Engineer: This site on a PaaI family thioesterase from Alphaproteobacteria is largely exposed strands and loops, where greasy side chains lie among polar and charged ones. How does a nanobody cover the former without stranding the latter away from water?

The target is: MTNEEFVDLLNRHPQPCATTLGQTLITVDQEAGRALSTFVAKPEFCHSKIIVQGGFLTGMVDTVMTQALFAIMGLDFVVPTLELKVSFLAPANPGILRGEGEVLRHGKHIAFLEGTLFNEGGAKLVRASATVRIFPKPPRN

The starting nanobody, numbered sequentially like the target, is: QVQLQESGGGLVQAGGSLRLSCAASGSKGRINVGGWYRQAPGKQREFVAISSFGQDYYAGSVKGRFTISRDNAKNTVYLQMNSLEPEDTAVYYCNVFTGRGFYWGQGTQVTVSA

The predicted pose of the binder on its target:
């Protein structure tokens, strides 16, 4: 499967949470374990007039980090998050956000992930790291 | 090396309509996500509308009056602005994401007179 075919597959079958976050997968690197996505920060994500609540940004960066892992490992795995640390570097406003995810290291059972969100002007909004568990999906009968 | 050509701004009376266009050209000009932002004098730039994969999003102040659309064959994003109000007066900026980066238009003035 090419990088472009992987992107098309995921965009045609979005998870419900991806739809909520306005997520579009843009590119992947299946060899390096990287993903690039955009998200739409909606006005209803704000806790005040124009400041997006951190929890929605956390969901966005978690999503793109997990997509990086699926890019390198494929889709026959379940990858629950064990730990997620998020640093909020600047306020986010409604609009288009860019997310980048990367697999730092993965073995058979554990992966370490990293991610960043940027606003439309290129400023860093979020830096995150995650530890995830890796399980094979059950075989189909 | 994406170049954006914006057009369609101008002066209009309250209640009128305008249609903004933003055409992308260059070697990597395919628009993945496109949108419009605006900036009024003395205010911060704000989101107006975004066209993403299969979905469109609007700021609350323009919902129901403005419509974003895309023509992927022409690599162009449009903003149809109906029922314009004086509060819509601003410089409107096209913003597009093409692969790895955001690109901005030069801005087009929209002025709505009472």

Analyst: The structures and binding effects here, however plausible, are computed rather than measured.

Engineer: The binder's Tyr58, in CDR2, grazes target Pro43. How would you describe the impact of Y58S?

Analyst: Negative, by prediction. Serine makes no lasting contact, and binder Tyr37 loses target Glu120, so the ring may help position its surroundings.

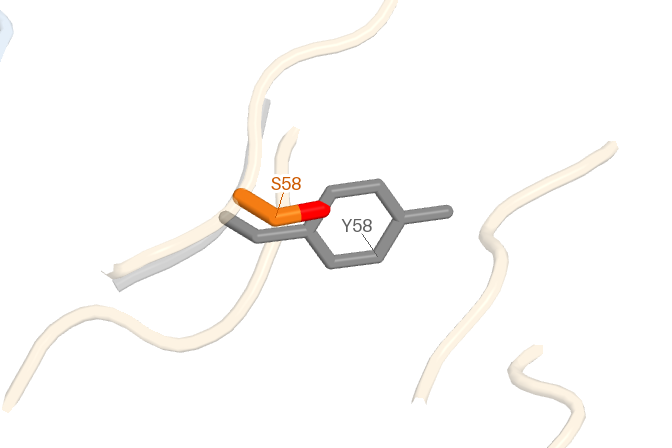
Y58S is shown with the old side chain gray and the new one orange; target residues, blue in close-ups, are too distant to appear here. Dashes in these pictures mark polar contacts in a single prediction; the text follows the consensus of the predictions, so the two can differ.

Engineer: Val33 in CDR1 rests against target Thr38 and Ile96. Would V33W be a gain or a loss?

Analyst: A large predicted loss. No reliable binding arrangement emerges, probably because the indole is too bulky to fit against these strands.

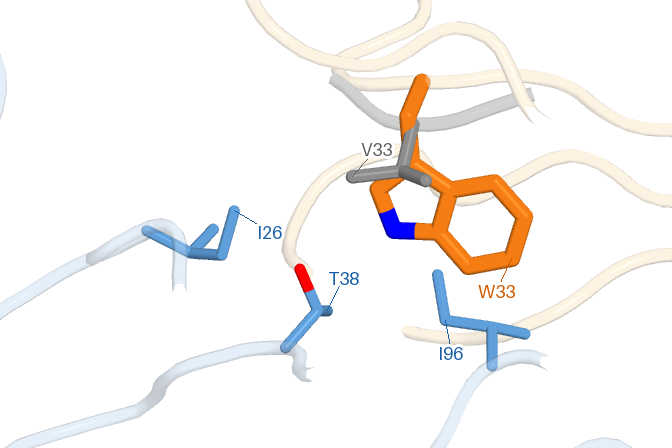
V33W is shown with target Ile26, Thr38 and Ile96.

Engineer: Gly54 in CDR2 has no stable partner. Would you expect G54H to help engagement?

Analyst: Yes, it is predicted to help, and it enters the working design. Histidine reaches target Pro14, and the added surface apparently outweighs a lost hydrogen bond between binder Ser52 and target Thr24.

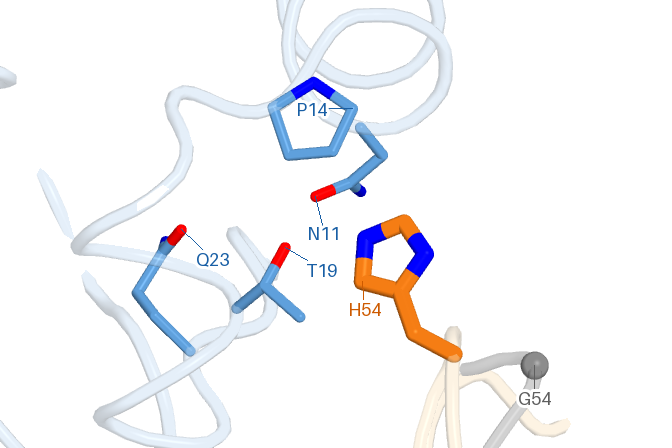
G54H is shown with target Asn11, Pro14, Thr19 and Gln23.

Engineer: Binder Ser52 now skims target Thr24, while Gly99 in CDR3 skims target Ile26 and Thr27. Does S52L+G99D improve affinity?

Analyst: No, predicted affinity drops sharply. Leucine meets target Gly22 and Val40 while aspartate stays peripheral, but binder Phe53 loses target Asn11 and Thr24, and binder His54 loses Pro14. Leucine may displace CDR2, though either mutation could be responsible.

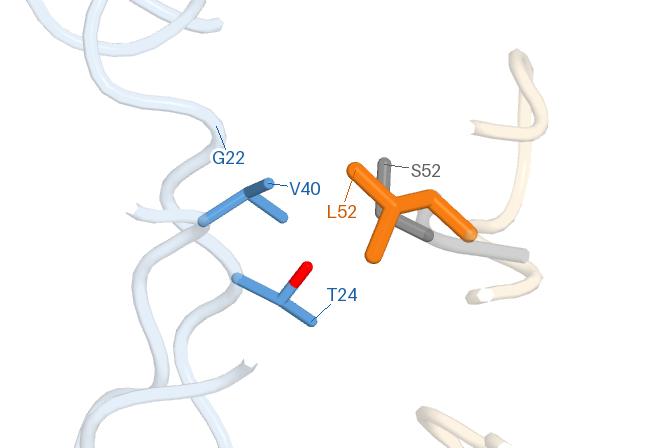
S52L is shown with target Gly22, Thr24 and Val40.

Engineer: Binder Val33 now contacts target Thr24, and Ile50 in CDR2 covers target Val40, Gly95 and Ile96. Would V33T+I50H help or hurt?

Analyst: Hurt badly, as modelled. Threonine retains Thr24, but histidine keeps only Ile96, and binder Phe47 trades target Pro94 for Ile96. Added polarity probably suits this greasy patch poorly, though the two effects cannot be separated.

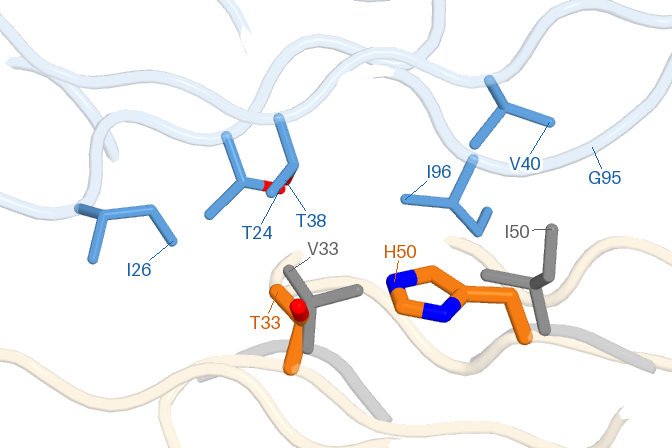
V33T+I50H is shown with target Thr24, Val40, Gly95 and Ile96.

Engineer: Asn32 in CDR1 leans on target Ile26. What is the impact of N32D?

Analyst: Negligible, by prediction, so asparagine stays. Aspartate only brushes Ile26, and binder Phe53 loses target Thr24. The similar shape may explain why the charge is tolerated.

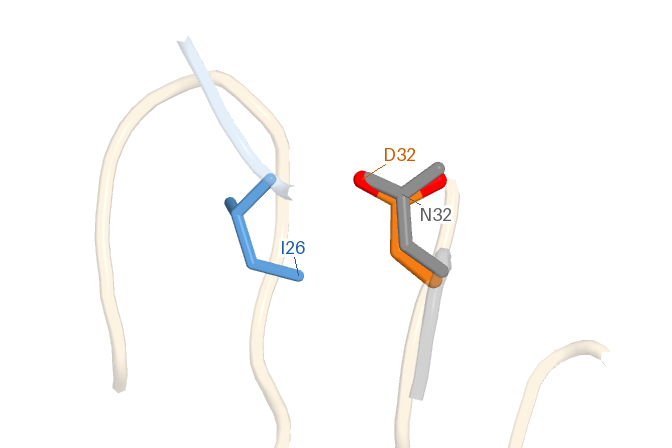
N32D is shown with target Ile26.

Engineer: Phe53 in CDR2 lies against target Asn11, Arg12 and Thr24. Is F53M a gain or a loss?

Analyst: A predicted gain, which joins the working design. Methionine keeps Asn11 and Thr24 and gives up Arg12. A flexible chain may fit between helix and strand more comfortably than a rigid ring.

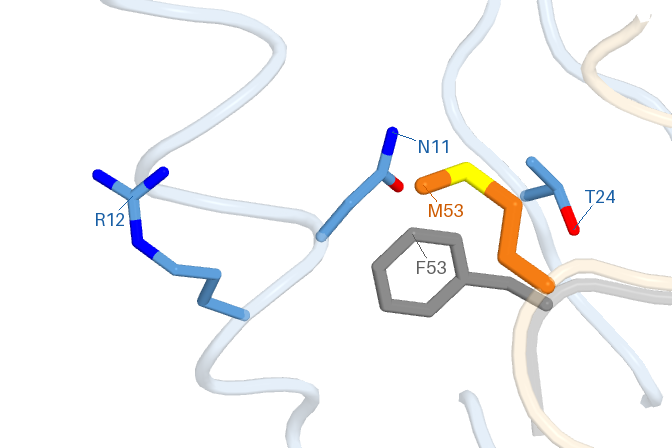
F53M is shown with target Asn11, Arg12 and Thr24.

Engineer: Binder Ile50 still spans target Val40, Gly95 and Ile96. Would you expect I50F to help?

Analyst: No, it is expected to hinder engagement. The ring holds only Ile96, binder Phe47 loses target Pro43, and binder Trp104 loses its hydrogen bond to the target's Glu120 backbone. Histidine here also sheds Val40 and Gly95, suggesting that shape matters beyond greasiness.

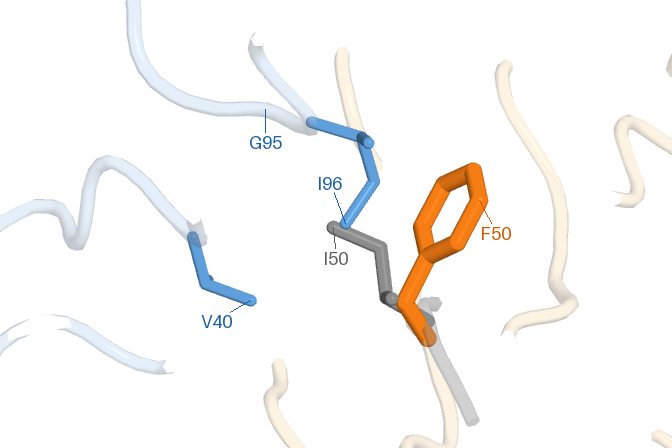
I50F is shown with target Val40, Gly95 and Ile96.

Engineer: Binder His54 touches target Pro14 and hydrogen-bonds to the Asn11 backbone. Does H54Q improve affinity?

Analyst: No, predicted affinity is steady, so histidine remains. Glutamine instead meets target Thr19 and bonds to the Gln23 backbone, apparently an even exchange.

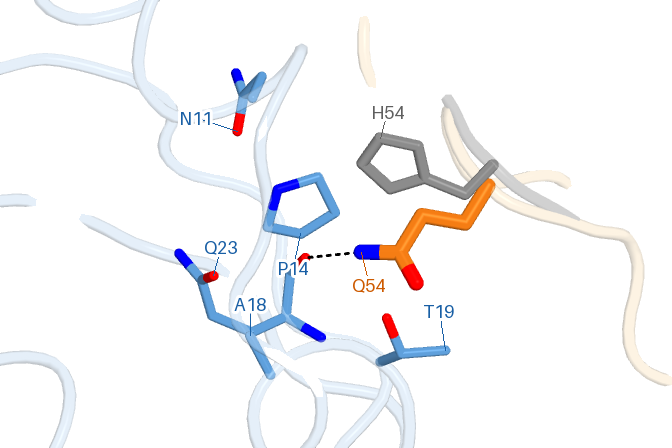
H54Q is shown with target Asn11, Pro14, Thr19 and Gln23.

Engineer: Tyr57 in CDR2 rests on target Val40 and Lys42. Would Y57R help or hurt?

Analyst: Hurt severely, as computed, with no trustworthy placement of the binder. Removing the ring from Val40 and bringing positive charge near Lys42 are both plausible causes.

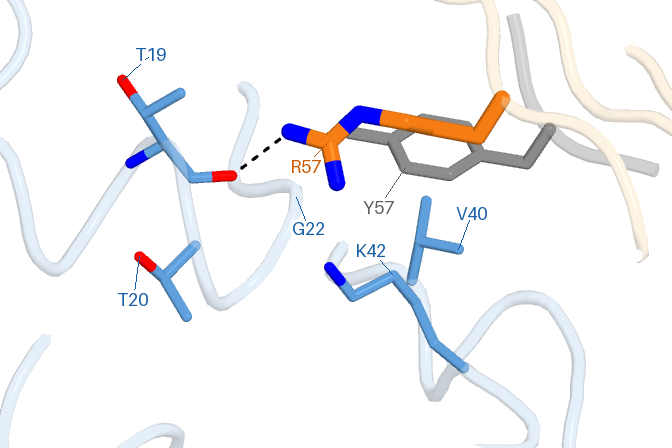
Y57R is shown with target Gly22, Val40 and Lys42.

Engineer: Binder Ser52 still makes only glancing contact with target Thr24. How would you describe the impact of S52K?

Analyst: Strongly negative, by prediction. Lysine lies against target Gly22 and hydrogen-bonds to Thr24 and to the backbones of Gly22 and Gln23. Yet binder Met53 loses Thr24, and binder His54 loses Pro14. The leucine variant disturbs the same two positions, so a large side chain here probably wedges its neighbors off the target, at a cost the new bonds cannot repay.

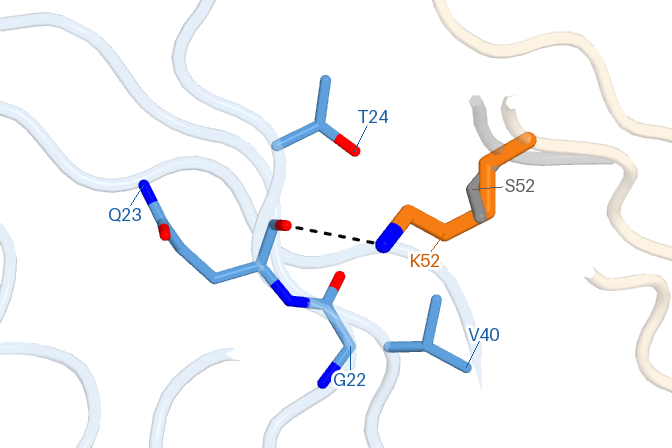
S52K is shown with target Gly22, Gln23, Thr24 and Val40.

Engineer: Binder Tyr57 keeps target Val40 and Lys42 in the working design, while Phe97 in CDR3 contacts target Thr38, Ile96 and Arg98. Is Y57H+F97H a gain or a loss?

Analyst: Neither is predicted, and the variant is set aside. Binder His57 holds Val40 but loses Lys42, while binder His97 keeps all three partners and adds a hydrogen bond to Arg98. Flat rings may suffice at both positions, or opposing effects may cancel.

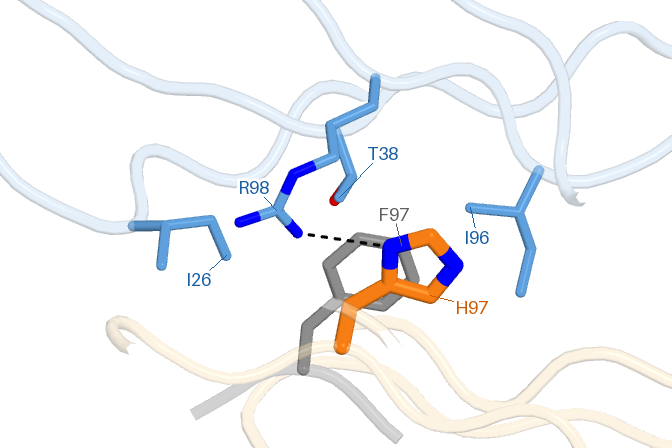
F97H is shown with target Ile26, Thr38, Ile96 and Arg98.

Engineer: Binder Gly99 just grazes target Ile26 and Thr27. Would you expect G99F to help engagement?

Analyst: No, modelled engagement seems unaffected, and glycine stays. The ring reaches target Glu4 and Val7, and binder Phe97 picks up target Ile26. These added contacts do not explain the flat result, though packing at an exposed edge may be worth little.

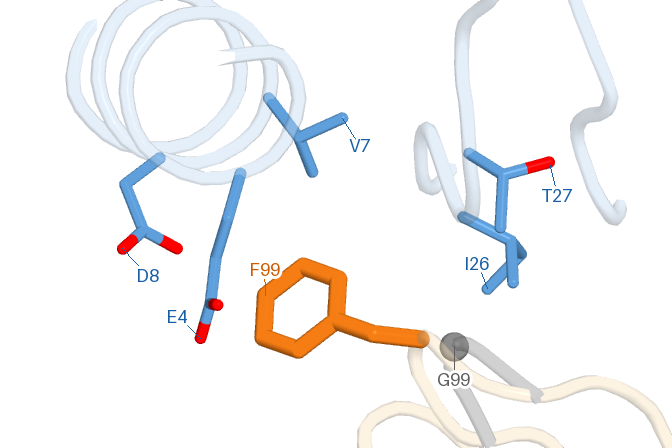
G99F is shown with target Glu4, Val7, Ile26 and Thr27.

Engineer: In CDR2, Ser52 brushes target Thr24, and Asp56 has no regular partner on the target. Does S52T+D56N improve affinity?

Analyst: Yes, predicted affinity improves, and both mutations enter the working design. Threonine lightly touches target Gly22, Thr24 and Val40, while asparagine finds no lasting contact. One extra methyl may fill space without the crowding suspected for leucine and lysine, or removing a negative charge may help. Neither mutation can take the credit alone.

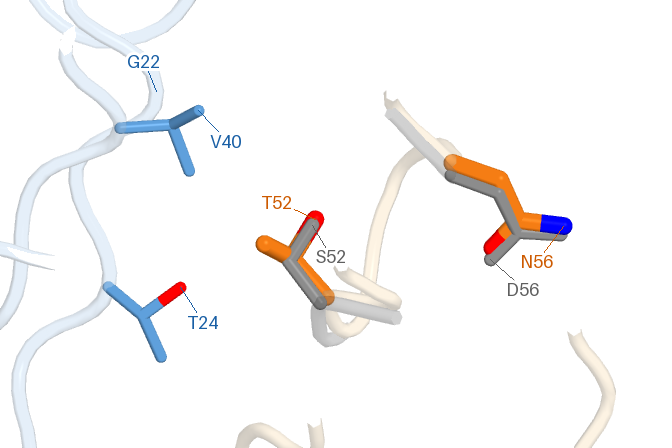
S52T+D56N is shown with target Gly22, Thr24 and Val40.

Engineer: Arg100 in CDR3 makes no consistent contact with the target. Would R100E help or hurt?

Analyst: Neither, really, in the predictions, so arginine is kept. Glutamate is equally unattached, which suggests that this position is exposed enough to water to accept either charge.

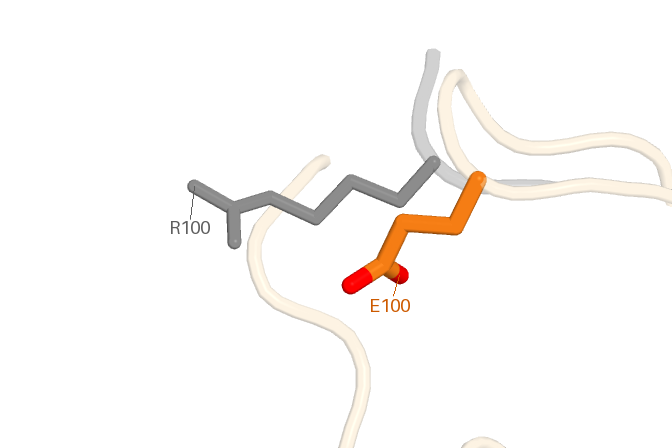
R100E is shown with no target residue near enough to draw.

Engineer: Binder Asn32 now skims target Thr24 and Ile26, and Thr98 in CDR3 also grazes Ile26. How would you describe the impact of N32D+T98M?

Analyst: Positive, by prediction, and both are carried forward. Aspartate settles against Ile26, while methionine has no stable target partner. Binder Val33 moves from target Thr24 back to Thr38 and Ile96. Binder His54 now rests against target Asn11, giving up Pro14 and its bond to the Asn11 backbone. Since N32D alone is neutral in an earlier working design, methionine may act indirectly by reshaping the loops, but the pairing or the intervening mutations could matter too.

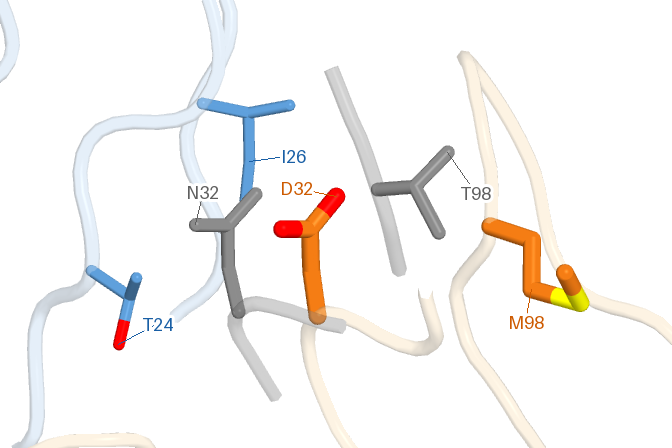
N32D+T98M is shown with target Thr24 and Ile26.

Engineer: Which design comes out best overall?

Analyst: The one carrying N32D+S52T+F53M+G54H+D56N+T98M. It is predicted to bind far better than the start, and its interface is modelled with confidence.

Its sequence is: QVQLQESGGGLVQAGGSLRLSCAASGSKGRIDVGGWYRQAPGKQREFVAISTMHQNYYAGSVKGRFTISRDNAKNTVYLQMNSLEPEDTAVYYCNVFMGRGFYWGQGTQVTVSA

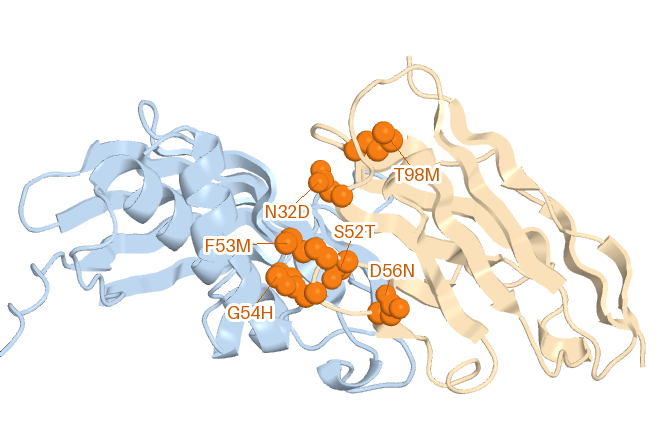
The final complex is shown with the target pale blue, the binder pale orange and the side chains that differ from the start as orange spheres.

Engineer: What does this target want from a binder?

Analyst: The predictions favor a closely fitted, mostly nonpolar face around target Ile96. Compact aliphatic side chains suit the middle, with binder Val33 on target Thr38 and Ile96, and binder Ile50 on target Val40, Gly95 and Ile96. Rings surround them. Binder Tyr57 covers target Val40 and Lys42, binder Phe47 covers target Pro43 and Pro94, and binder Phe97 and Phe102 share target Arg98. Binder Tyr37 and Trp104 bond to the target backbone at Ile96 and Glu120 respectively, although they, like Phe47 and Phe102, are never varied.

In CDR2, the predictions favor a small hydroxyl side chain at 52, flexible methionine at 53, and histidine or glutamine at 54. They argue against tryptophan at 33, rings at 50, long side chains at 52, arginine at 57 and trimming Tyr58 to serine. Above all, they favor preserving the existing fit over adding contacts that dislodge the neighbors.